The target is an archaeal HTH iclR-type domain-containing protein.

Target sequence: MVNLFLDFLGDNPTTRLLEFLITGREFDYSLTDMAKNAGIGWSTIHRILPRLIKQKIVVETREIGRAKLFKLNQKNEEVKKLIELYDGLLAKQLEQIKEKNLLVAAK

Starting binder sequence: NEELEEIFLEIVKEFSKIKNPKKFEKYAEKVIVKLLSEDDSEESKKLAIAVLRIFILLYRRLKQ

The two are predicted to dock like this:
């Protein structure tokens, strides 16, 4: 599976974290989940996450025991634009999947 | 939102059983193609995008 979002915007810790949170926008995640799934280091997520929270791109949702959970803030207007970009890129991938399978079925 | 969550849970349940990455991709593409072939509506396209996002998340967990 191709990562169209990172290909478009560049591959760095911030775009990796945003890409993960946008992909799984229905769920909240611990710091450990975010670092692991975004493929970024523990020190790196502690550096970048506070800025995203300050900018209201990411919000804390709940606390389970000692673990804080975080989620993409879909109410933020800039986040809505990022989601539109992401979904537009995925729509291109859907068309490629559809075309690929129509050609295979014709054989 | 509750309906979409049920769809996501069903996908997670069925696709968590698939350990072979090539089989996972093949079956995921079949699901996407089926969703898009039933009708060409914007609602169908939005659902296919949402389903594809869940496949991406599960595929990454499989590759870990």

All structures and binding effects here are computed estimates, which experiments would have to confirm.

## Variant 1

Do F8L and L57Y render the binder less effective at binding the target?

Result: No, it is predicted to be more effective, and this becomes the working design. Tyr57, on binder helix 3, keeps leucine's contacts with target Phe20 and Thr23 and also reaches Gly24, Phe27 and Tyr29. Leu8, on helix 1, gives up Phe8's contact with target Phe27. A broad ring plausibly suits this aromatic patch, though the swaps are not separated here.

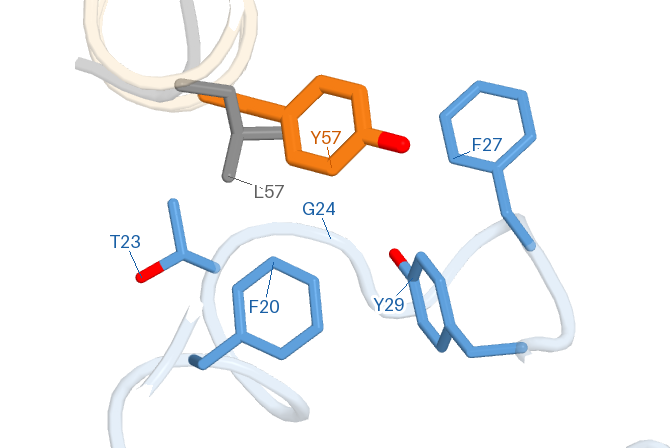
L57Y beside Phe20, Thr23, Phe27 and Tyr29, with the old side chain gray, the new one orange and target residues blue. Only one of the repeated predictions is pictured each time, with dashes for its possible hydrogen bonds; the text goes by what most predictions agree on, which may be fewer bonds.

## Variant 2

If R60L were the only difference from the working design, would binding remain the same?

Result: No, predicted binding falls sharply. Leucine cannot replace the salt bridge from helix 3's Arg60 to target Glu19, and only grazes Phe20 and Asn37. Binder Arg61 and Gln64 also lose their hydrogen bonds to target Asn37.

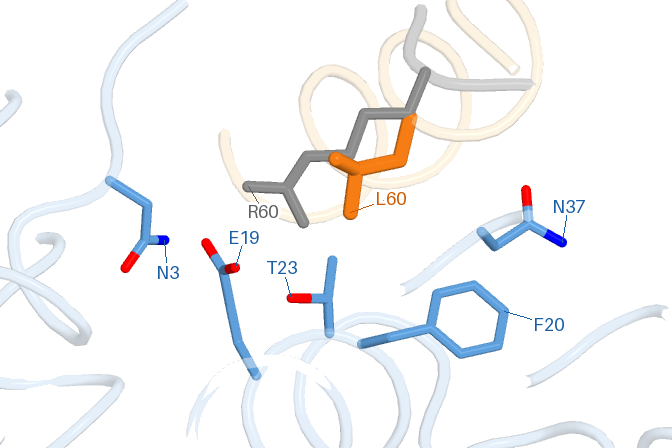
R60L near target Glu19, Phe20 and Asn37.

## Variant 3

How does R53I alter the way the binder recognises the target?

Result: Predicted recognition worsens greatly, with no reliable placement of the binder. From helix 3, Arg53 hydrogen-bonds to the target's Thr23 backbone, pairs with Glu26 and lies against Arg25, Tyr86 and Leu90. Isoleucine's side chain can make neither polar link, which probably outweighs any relief from Arg25's like charge.

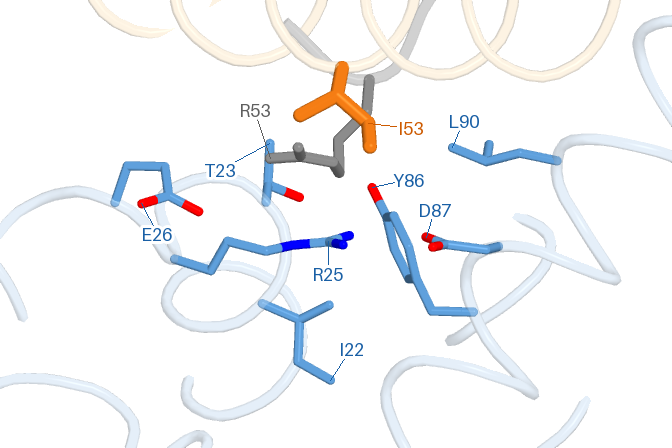
R53I among target Thr23, Arg25, Glu26 and Tyr86.

## Variant 4

Does Y57M render the binder less effective?

Result: Yes, it is predicted to be less effective. Of the target residues that Tyr57 covers, methionine retains only Phe27, and binder Arg61 loses its bond to target Asn37. A slender, flexible chain seems a poor substitute for the ring.

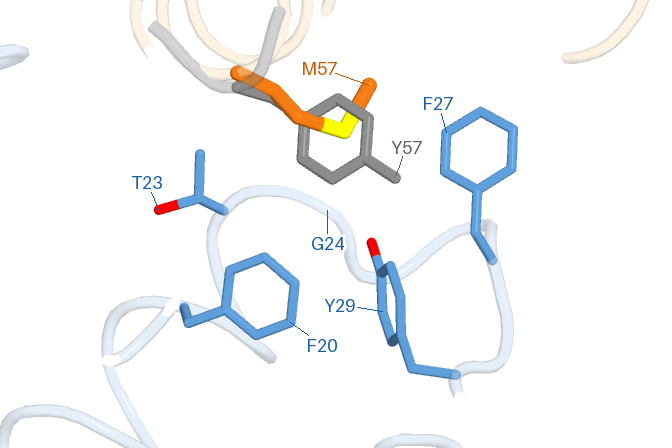
Y57M beside target Phe20, Phe27 and Tyr29.

## Variant 5

With V33E as the only difference, would binding remain the same?

Result: No, predicted binding increases, and the swap joins the working design. Val33, on binder helix 2, only brushes target Asn101, and glutamate finds no lasting partner, so the contacts do not explain the gain.

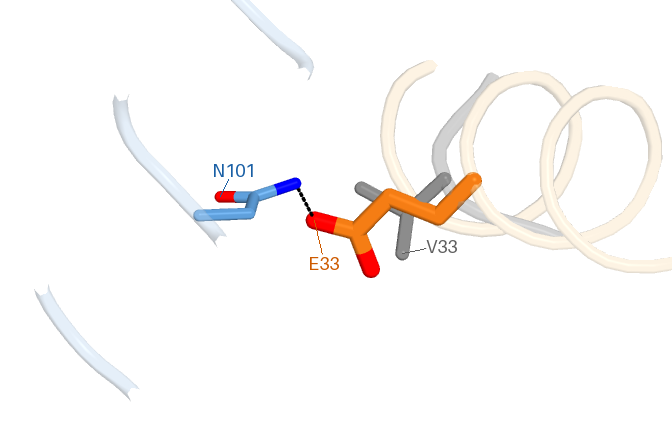
V33E near target Asn101.

## Variant 6

How do R53Y and R60H alter recognition?

Result: Modelled recognition is much worse, and the binding arrangement becomes uncertain. Both binder arginines formed salt bridges, with target Glu26 and Glu19 respectively. Neutral tyrosine and the shorter, mostly uncharged histidine are unlikely to replace them, though the blame cannot be apportioned.

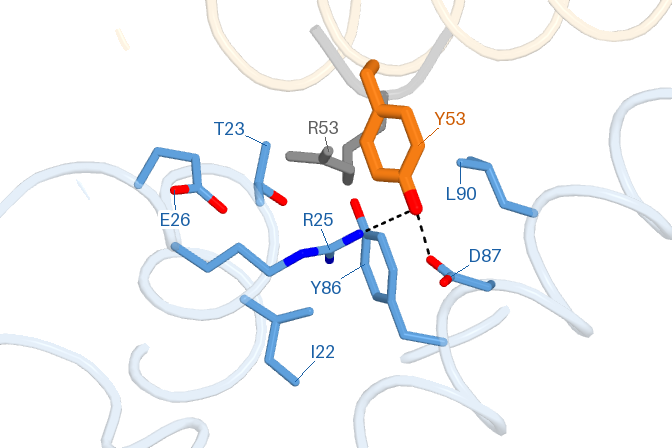
R53Y among target Thr23, Glu26 and Tyr86.

## Variant 7

Do R53I and Q64N render the binder less effective?

Result: Yes, far less by prediction, with no dependable model of the complex. Gln64, at the binder's tail, hydrogen-bonds to target Asn37, and asparagine has less reach. R53I alone already does comparable harm, so the effect of Q64N stays unknown.

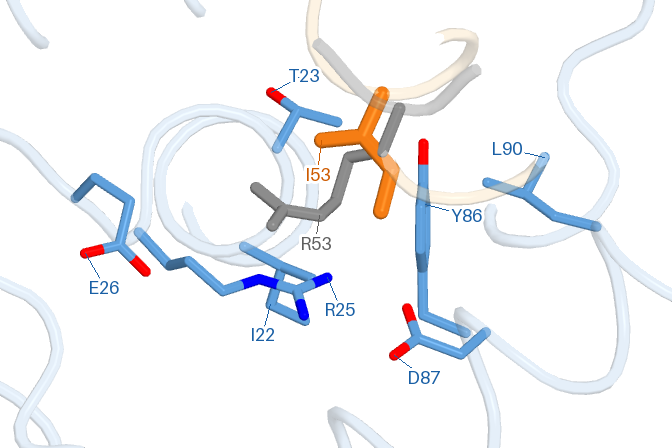
R53I beside target Thr23, Arg25 and Glu26.

## Variant 8

If R53Q and Y57V were the only differences, would binding remain the same?

Result: No, computed binding drops steeply, and the binder's position is unresolved. Glutamine can hydrogen-bond but lacks the charge to pair with target Glu26. Valine is probably too small for the patch where Tyr57 rests and, in the working design, hydrogen-bonds to target Tyr29. Either loss could matter.

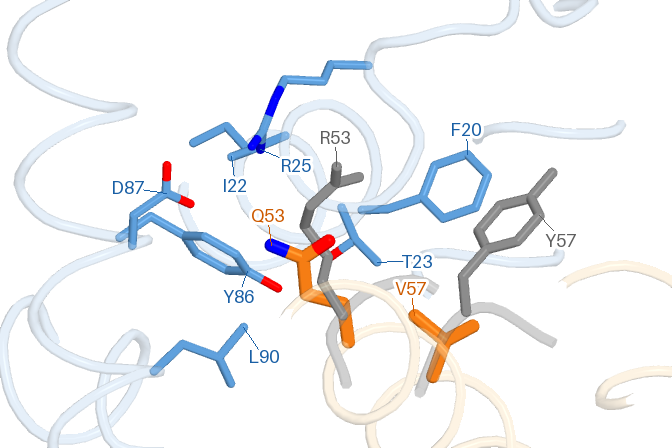
R53Q and Y57V near target Phe20, Thr23 and Tyr86.

## Variant 9

How does V12R alter recognition?

Result: Predicted recognition worsens greatly. Val12, on helix 1, sits against target Phe27, whereas arginine makes no stable contact. Binder Leu9 also leaves Phe27, and Tyr57 loses its hydrogen bond to target Tyr29. A long, charged side chain apparently disrupts this hydrophobic cluster.

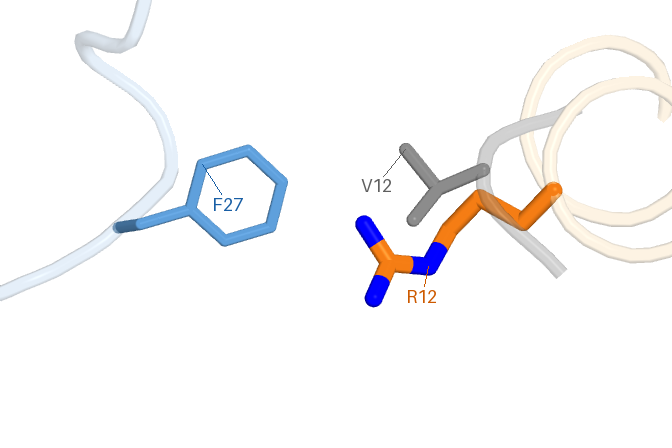
V12R beside target Phe27.

## Variant 10

Do I54V and Q64H render the binder less effective?

Result: Yes, it is predicted to be less effective. Shortening Ile54 on helix 3 removes only a faint contact with target Glu26, while His64 keeps the hydrogen bond to target Asn37 and also rests against it. These small changes do not explain the decline.

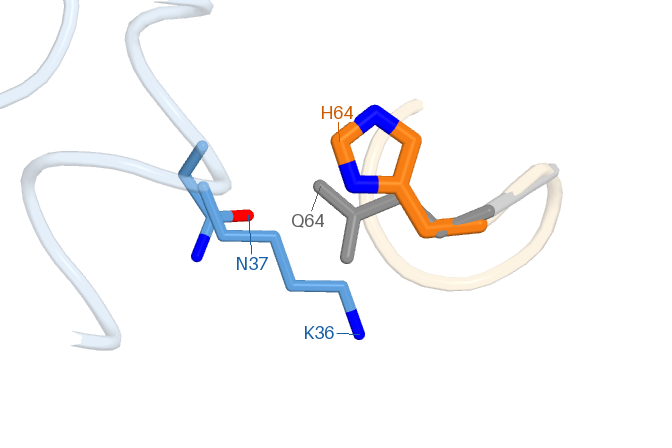
Q64H near target Lys36 and Asn37.

## Variant 11

If E29T and L52Y were the only differences, would binding remain the same?

Result: No, predicted binding increases, and both swaps enter the working design. Tyr52, on helix 3, keeps leucine's contacts with target Leu90 and Leu94, adds Gln93, Leu102 and Leu103, and hydrogen-bonds to the Leu102 backbone. On helix 2, Thr29 meets target Leu102, where Glu29 had no consistent partner. Tyrosine offers this leucine-rich surface both a ring and a polar tip, but either swap could contribute.

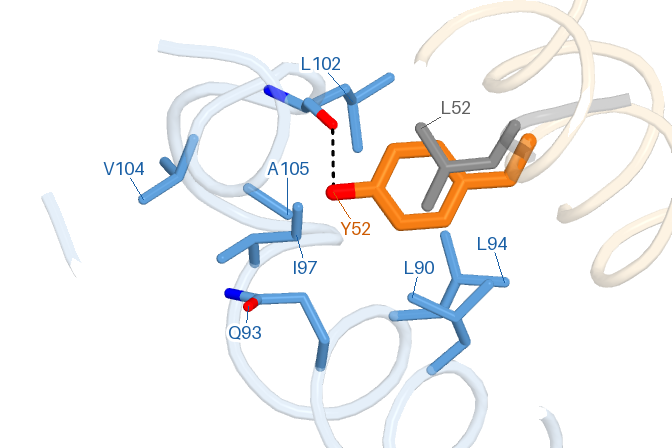
L52Y among target Leu90, Gln93, Leu94 and Leu102.

## Variant 12

How does A28L alter recognition?

Result: Modelled recognition is far worse. Ala28, on helix 2, lightly touches target Leu103. Leucine loses even that, and binder Thr29 and Ile32 part from target Leu102. There may be too little room for the larger side chain.

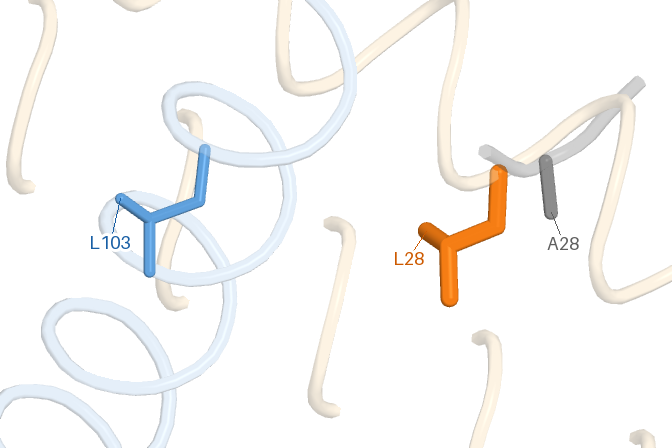
A28L near target Leu103.

## Variant 13

Do I32E and I54H render the binder less effective?

Result: Yes, far less in the prediction, and the binder shifts. Glu32 puts a charge on helix 2 where isoleucine met target Leu102, and that contact goes. His54 gains contacts with target Thr23 and Phe27, including a backbone hydrogen bond to Thr23, but binder Val12 leaves Phe27. New local contacts do not seem to offset the rearrangement, whichever swap causes it.

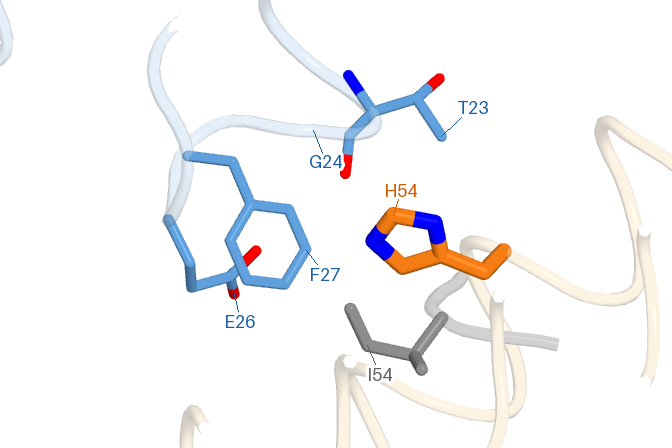
I54H beside target Thr23, Glu26 and Phe27.

## Variant 14

With only R53I and R61I changed, would binding remain the same?

Result: No, predicted binding falls sharply, and the binder moves. Ile53 still touches target Thr23, Tyr86 and Leu90, but without arginine's hydrogen bond or salt bridge. Ile61, on helix 3, loses the hydrogen bond to target Asn37. As with R53I alone, nonpolar contact at 53 appears insufficient.

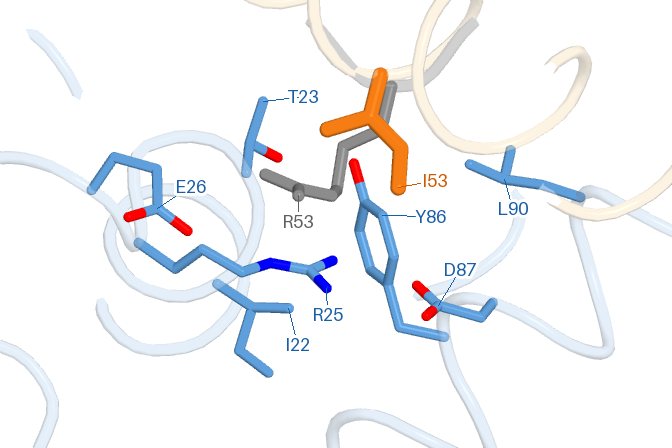
R53I among target Thr23, Tyr86 and Leu90.

## Variant 15

How do E25H and E33L alter recognition?

Result: Predicted recognition is essentially unchanged, so the working design stays. On helix 2, His25 forfeits glutamate's salt bridge to target Lys107 and contact with Leu103, while position 33 trades target Leu102 for Asn101. Binder Thr29 and Ile32 also leave Leu102, but Leu36 gains target Leu94. These contacts look replaceable, so losing Leu102 probably does not by itself explain variants 12 and 13.

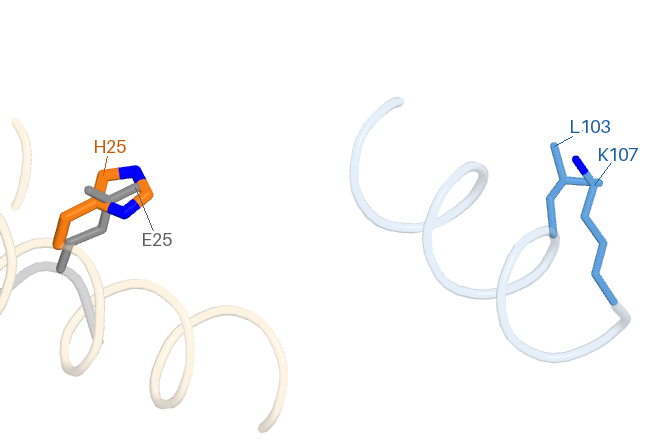
E25H near target Leu103 and Lys107.

## Variant 16

Does T29E render the binder less effective?

Result: No, it is predicted to be about equally effective, and Thr29 is retained. Restoring glutamate removes this position's contact with target Leu102, while binder Leu36 picks up target Leu94. The reversal points to L52Y as the main source of variant 11's gain.

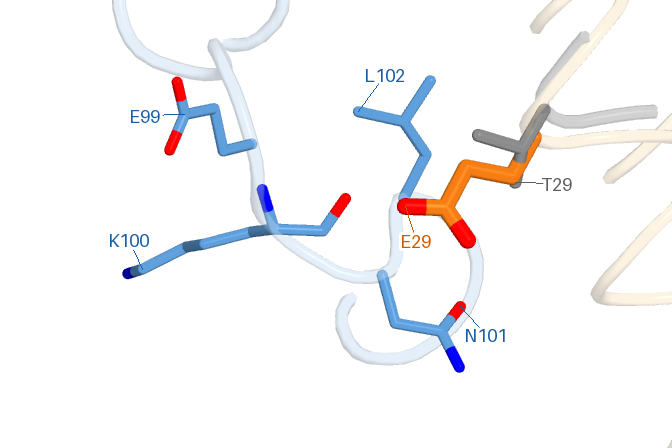
T29E near target Lys100, Asn101 and Leu102.

## What the target favors

The best design is variant 11, carrying F8L, E29T, V33E, L52Y and L57Y. Its modelled interface is confident, and it is predicted to bind far better than the starting binder.

Final sequence: NEELEEILLEIVKEFSKIKNPKKFEKYATKVIEKLLSEDDSEESKKLAIAVYRIFIYLYRRLKQ

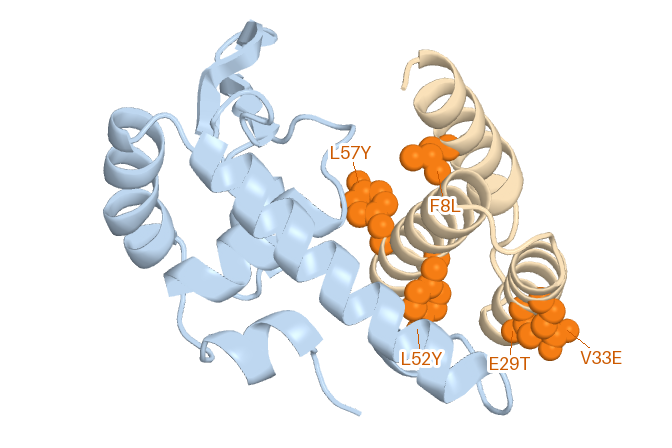
The final complex, with the target pale blue, the binder pale orange and side chains that differ from the start as orange spheres.

The predictions favor an interface carried by binder helix 3. They call for arginine at 53, reaching the target's Glu26 and Thr23 backbone, and at 60, pairing with Glu19. They also favor tyrosine at 57, across target Phe20, Phe27 and Tyr29, and at 52, against Leu90, Leu94 and Leu102. In both places the ring supplies broad contact and the hydroxyl can add a hydrogen bond.

Around this core, the models prefer compact, nonpolar Val12 against target Phe27 and small Ala28. Glutamate is favored over valine at 33, for unclear reasons, while 25 and 29 appear more tolerant. Ile32, Ile54, Arg61 and Gln64 are sensible to keep, although they were changed only in pairs of swaps. The predictions argue against removing the charge at 53 or 60, giving up the ring at 57, or introducing a long charged chain at 12 or bulk at 28.